A binder at this site has to grip loops and short helices where hydrophobic side chains lie among charged groups and exposed backbone. It needs to cover the greasy parts without leaving polar atoms short of partners. The target is a CNP1-like family protein from an unclassified Azonexus, possibly just one domain of it.

Target sequence: MTNLGRRLIVAALLAYAGVVHVFAEDDEDYRPGGWQEEEVVFPPMPEEKNLKGFFVSAAVDNRYAVDLASISVGKDGVVRYVLVVDTPGGSRNVTYEGMRCETKEKRLYATGRRDGRWVSSRNVDWERIVDTPPRRQHAALFLEYFCPGATLVLDAEEARNALIQGVHPLNRMR

The starting design is a three-helix minibinder of 64 residues: DIARRKRKAIRQKRQAHIQMRAIVGESEDPEGSYRNPKFRSLFERFQALYDEIEALEAEEAALQ

Computed backbone of the complex, before any changes:
């Protein structure tokens, strides 16, 4: 179907208020091929000076931090970040993760080894974010920092600022 | 229809988010920006769109 046919129909409807709005309204967000994840490139391992701790739950003794230098916001609508979890027993878990505000999902891309190398987790798929043990840290990141009002932060600077301030400004006003 | 309405509401919420951030970025007093009448109007719209999206998601889930 050519643009000529659509233009003729639109021209005929311009004489009617309101109908032009309906006919001229395309679903510009529709993607015929669906969503496609961008290529993932692993960041450098985290440095202590870049770690920013964040609150998860009073019932949990773990310490949770994001590497502020690792944060990116992709055109695919994914915020990506390095998460560091320290247990009371002295164990440290380092993961490179992604989060989709649109679908409320997260994905594990890689786990950091003690020797400083990333081990890819290609077999791990996107998983729904839920606010239940043991996965409360992802709900905290979603609700308080990366997805204010379920809307993705616009860039890495916005995400860093939310973490530095301890809450995203839009959440503070709720 | 639900999916289209949800996508539109998400887009409109993102547009409000962009405008609010622009107001903060142009302000000499970022903490005072929330008292700006235009900012407050955008925030009210942002909250209304959040509620609309939540309602649409509940409707979607009920069809599962």
């Amino acid at each position: 179907m050519t643009n000529l046919g659509r233009r003729l129909i639109v021209a005929a409807l311009l004489a009617y208020a309101g109908v032009v709005h309906v006919f001229a309204e395309d679903d510009e967000d529709y993607r015929p091929g669906g969503w496609q994840e961008e290529e993932v490139v692993f960041p450098p391992m985290p440095e202590e000076k870049n770690l920013k701790g964040f609150f998860v739950s009073a019932a949990v003794d773990n310490r949770y931090a994001v590497d502020l230098a690792s944060i990116s916001v992709g055109k695919d609508g994914v915020v990506r970040y390095v998460l560091v979890v320290d247990t009371p027993g002295g164990s440290r878990n380092v993961t490179y993760e992604g989060m989709r505000c649109e679908t409320k999902e997260k994905r594990l891309y890689a786990t950091g080894r003690r020797d400083g190398r990333w081990v890819s987790s290609r077999n791990v798929d996107w998983e729904r974010i839920v606010d239940t043990p043991p996965r409360r840290q992802h709900a905290a990141l979603f609700l308080e920092y990366f997805c204010p009002g379920a809307t993705l932060v616009l860039d890495a600077e916005e995400a860093r600022n939310a973490l530095i301030q301890g809450v995203h400004p839009l959440n503070r006003m709720r | 229809d639900i999916a289209r309405r949800k996508r539109k509401a998400i887009r409109q919420k993102r547009q409000a988010h962009i405008q609010m951030r622009a107001i903060v970025g142009e302000s000499e007093d970022p903490e005072g920006s929330y008292r700006n009448p235009k900012f407050r109007s955008l925030f009210e719209r942002f909250q209304a769109l959040y509620d609309e999206i939540e309602a649409l998601e509940a409707e979607e889930a009920a069809l599962q």

All structures here are computed, and calculation rather than experiment decides whether a change strengthens, weakens or maintains binding. Each variant makes one replacement in the best design so far and is compared with it.

Q: The binder's Q47, in helix 3, has no steady contact with the target. What does Q47F do?

A: Predicted affinity rises sharply, and Q47F is carried forward. F47 packs against target L170 and R174, and binder F43 also reaches R174, although binder R7 and H17 lose contact with target D29 and L170, respectively. The ring probably supplies a broad nonpolar surface that glutamine lacks.

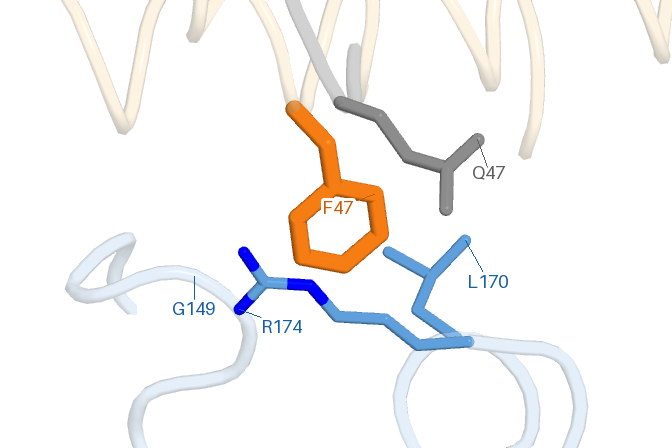
Q47F near target G149, L170 and R174, with the old side chain gray, the new one orange and target residues blue. In every panel, a dashed line is a polar contact in that particular model; the discussion ignores those that don't recur across predictions.

Q: Further along helix 3, Y50 rests against target G149, A150 and R174. How does Y50L fare?

A: Predicted affinity is far lower, and no reliable pose emerges. At this stage the design may depend on the broad ring to stay seated on the loop.

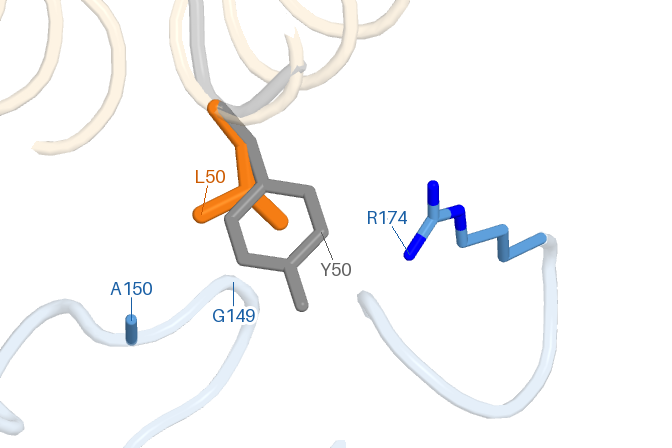
Y50L laid onto the earlier pose, beside target G149, A150 and R174.

Q: E31, in binder helix 2, forms a salt bridge with target R172. What follows from E31Q?

A: Predicted affinity falls steeply, leaving the binder's placement uncertain. Glutamine keeps the shape but is neutral, which suggests that the charge matters.

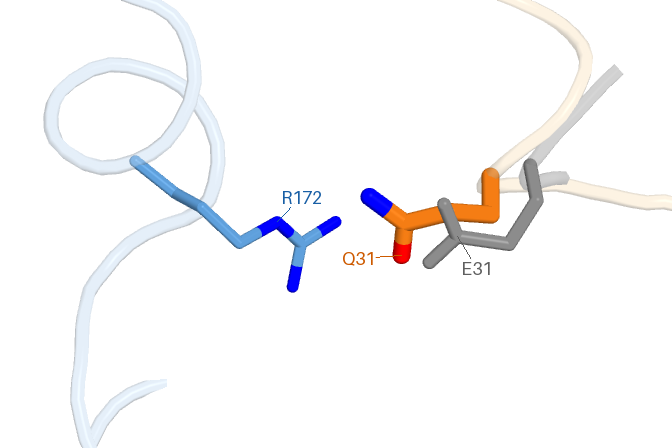
E31Q laid onto the earlier pose, beside target R172.

Q: F46, in binder helix 3, lies against target P148, G149, T151 and L170. What happens with F46L?

A: The variant has much lower predicted affinity and no dependable pose. Leucine is hydrophobic too, but may be too small to span this patch.

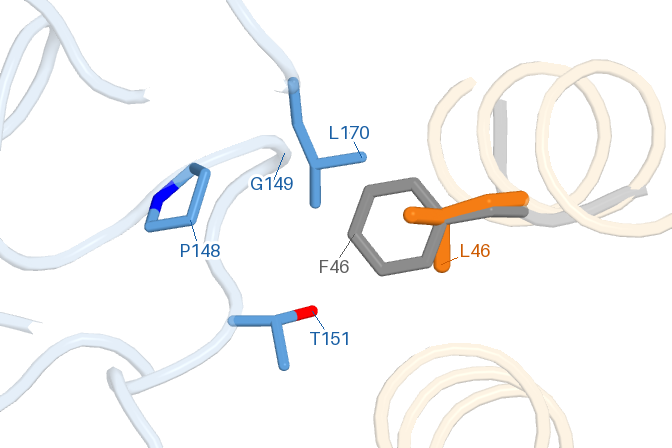
F46L laid onto the earlier pose, with target P148, G149, T151 and L170.

Q: What about F46M, which puts a flexible chain in place of the ring touching those same residues?

A: Again predicted affinity falls a long way, and the pose is unresolved. Together, the two variants suggest a need for a flat, rigid ring, which can lie close to proline and glycine.

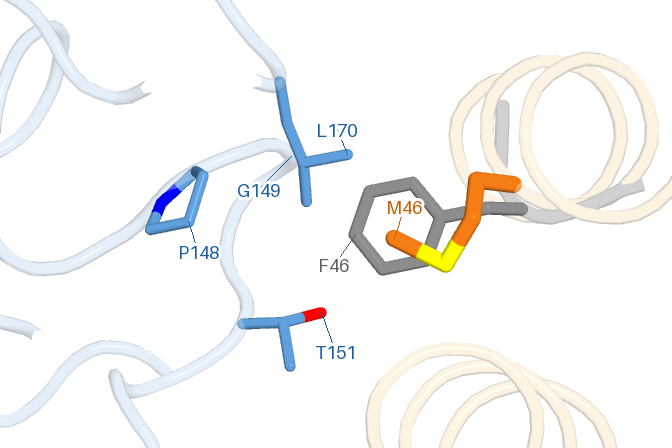
F46M laid onto the earlier pose, with target P148, G149, T151 and L170.

Q: E31L makes the binder's salt-bridge partner for target R172 nonpolar. What is the result?

A: Predicted affinity is much lower, with no trustworthy pose. Both neutral replacements fare badly, so the charge pair probably helps anchor helix 2.

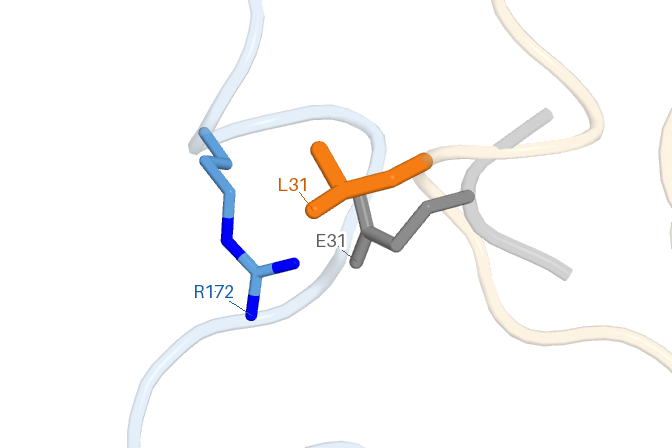
E31L beside target R172.

Q: H17, in binder helix 1, touches target T151 and L154 and hydrogen-bonds to E158. How does H17Y compare?

A: Predicted affinity is higher, and H17Y is kept. The pose shifts, and Y17 retains those contacts, adds packing against target P148, V153, E158 and L170, and hydrogen-bonds to H168. Binder K13 gains a hydrogen bond to the target's A150 backbone, while binder I18 leaves target L154 and binder R21 loses its salt bridge to target D155. Tyrosine probably suits this mixed surface because its ring fills space while its hydroxyl reaches polar partners.

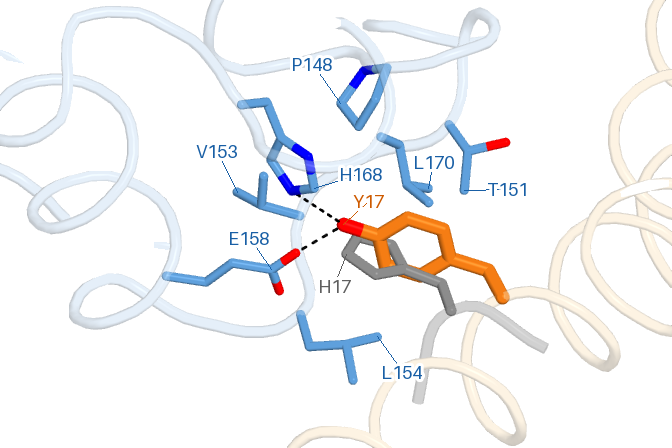
H17Y among target P148, T151, V153, L154, E158, H168 and L170.

Q: In the shifted pose, binder F47 packs against target R174. What does F47L do?

A: Predicted affinity is about the same, so F47 stays. The pose moves again, L47 makes no lasting contact, and binder F43 and D51 also let go of target R174. New contacts from binder R7 and R11 to target D29 and E28 may compensate. With Y17 present, this ring appears dispensable.

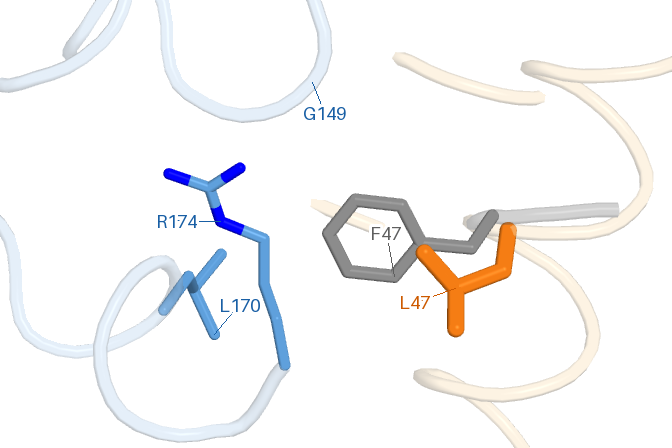
F47L near target G149, L170 and R174.

Q: P30, in binder helix 2, has no regular contact with the target. What comes of P30W?

A: Predicted affinity rises, and this variant becomes the best design so far. W30 packs against target H168, P169 and L170, probably covering surface that proline cannot reach. Binder I18 regains target L154, while binder F43 and F46 lose touch with target R174 and P148, respectively.

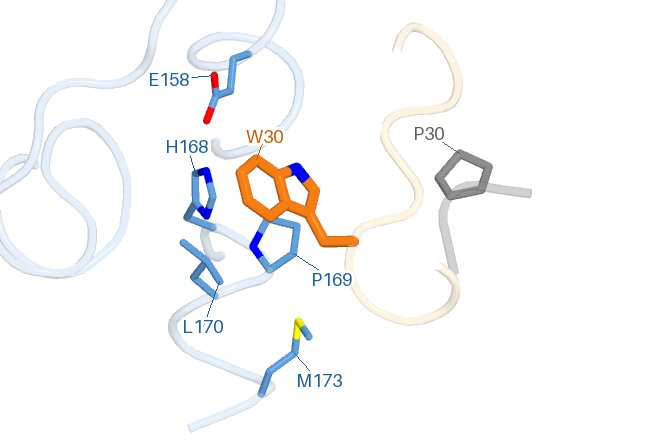
P30W, with the old binder laid onto the new pose, near target E158, H168, P169, L170 and M173.

Q: F43, in binder helix 3, contacts target L170 and M173. How does F43L fare?

A: There is little change in predicted affinity, and F43 is retained. L43 touches only M173, but binder F46 picks up target L170, perhaps making up the difference.

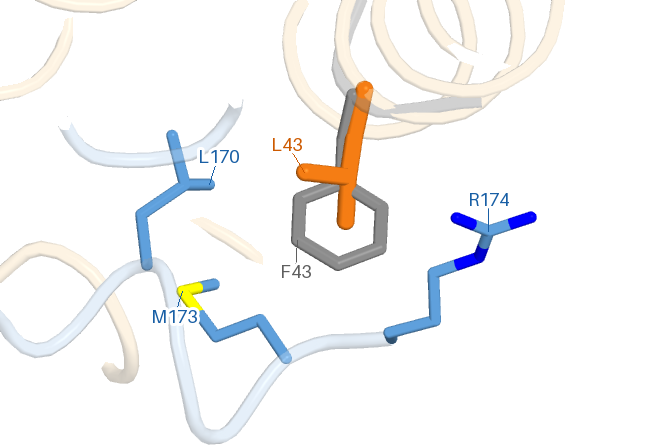
F43L near target L170, M173 and R174.

Q: K13, in binder helix 1, hydrogen-bonds to target T151 and the backbone of G149 and A150. What about K13R?

A: Predicted affinity holds steady, so K13 remains. Arginine makes the same hydrogen bonds and adds packing against target A150. Either positive donor seems to satisfy this loop.

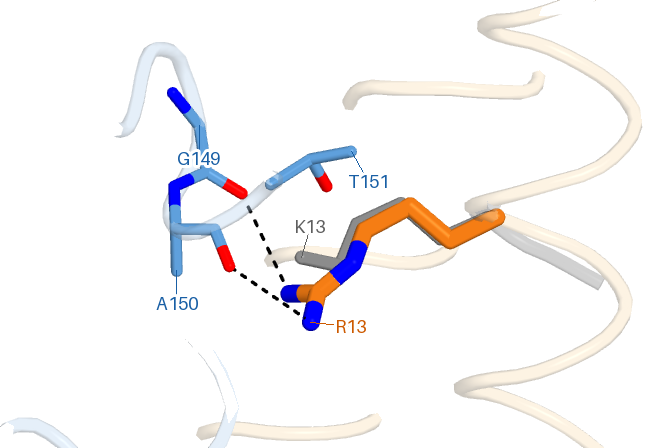
K13R beside target G149, A150 and T151.

Q: E57, late in binder helix 3, forms a salt bridge with target K104. What does reversing its charge with E57R do?

A: It leaves predicted affinity about level and is not adopted. R57 hydrogen-bonds to the backbone of target E102 instead. The original salt bridge may contribute little.

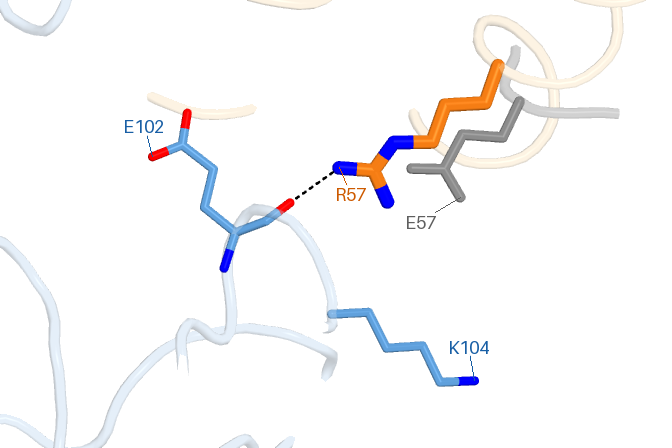
E57R near target E102 and K104.

Q: R7, in binder helix 1, only grazes target Y30. What follows from R7D?

A: Predicted affinity is essentially unchanged, and R7 stays. D7 has no persistent contact, and there was probably little to lose.

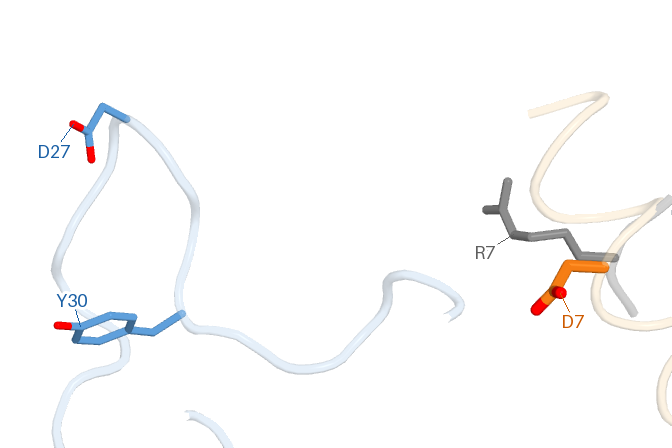
R7D near target D27 and Y30.

Q: Binder Y50 now rests on target G149 and A150. What does Y50L do with Y17 and W30 in place?

A: This time predicted affinity barely moves, though Y50 is kept. L50 touches only G149, binder F47 loses target L170, and binder E28 comes near the like-charged target E157. Y17 and W30 may now hold the pose well enough to spare this ring, though neither is tested separately for that role.

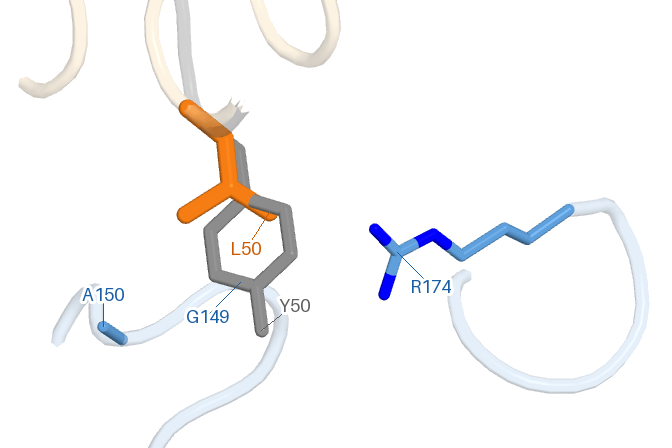
Y50L beside target G149, A150 and R174.

Q: E57L replaces the binder glutamate paired with target K104 by a nonpolar residue. What happens?

A: Predicted affinity is similar, and E57 remains. L57 finds no steady partner, further suggesting that this salt bridge is optional.

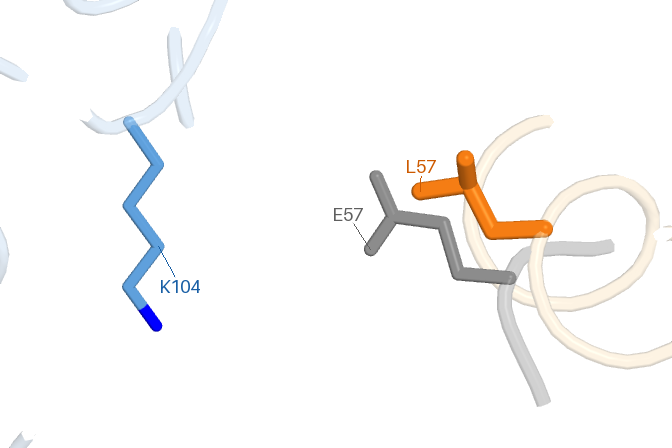
E57L near target K104.

Q: E54, a turn earlier in binder helix 3, also pairs with target K104. How does E54K compare?

A: No clear change in predicted affinity results, so E54 stays. K54 makes no stable contact. Binder E57 is still available to the lysine, which may soften the loss.

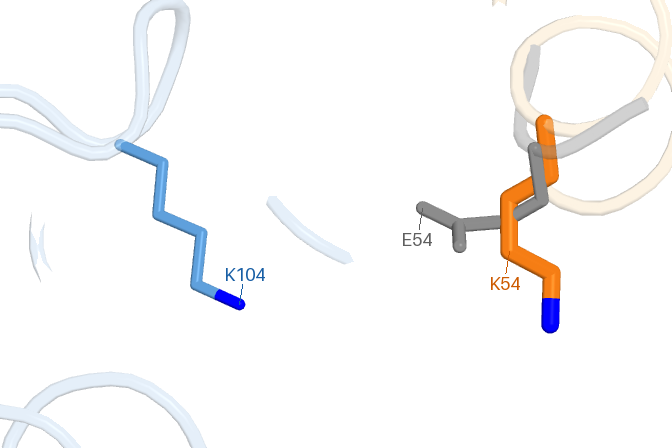
E54K near target K104.

The best design overall carries Q47F, H17Y and P30W. Its predicted affinity is far higher than that of the start, and its interface is modelled with confidence.

Final sequence: DIARRKRKAIRQKRQAYIQMRAIVGESEDWEGSYRNPKFRSLFERFFALYDEIEALEAEEAALQ

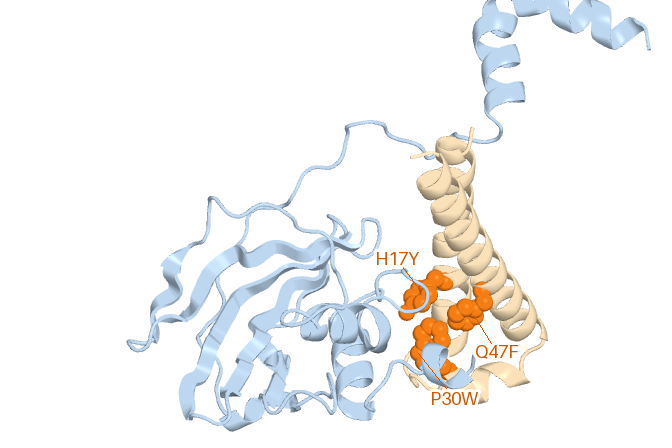
The final complex, with the target pale blue, the binder pale orange and side chains that differ from the start as orange spheres.

The predictions favor aromatic coverage of the target's P148–L154 loop and H168–R174 stretch. That means tyrosine at binder position 17, where it both packs and hydrogen-bonds, tryptophan at 30 and phenylalanine at 46. Rings at 47 and 50 matter greatly early on, although each later gives way to leucine at little predicted cost. Position 43, against target M173, accepts phenylalanine or leucine.

Among polar contacts, the predictions favor glutamate at binder position 31 facing target R172, and either lysine or arginine at 13 facing the loop backbone. Positions 7, 54 and 57 each tolerate a charge reversal. The changes to avoid are neutralizing E31, swapping F46 for an aliphatic side chain, and trimming Y50 before the rest of the interface is built up. The E31 and F46 replacements are tested only before Y17 and W30 arrive, and Y50 shows how much a residue's value can depend on the design around it.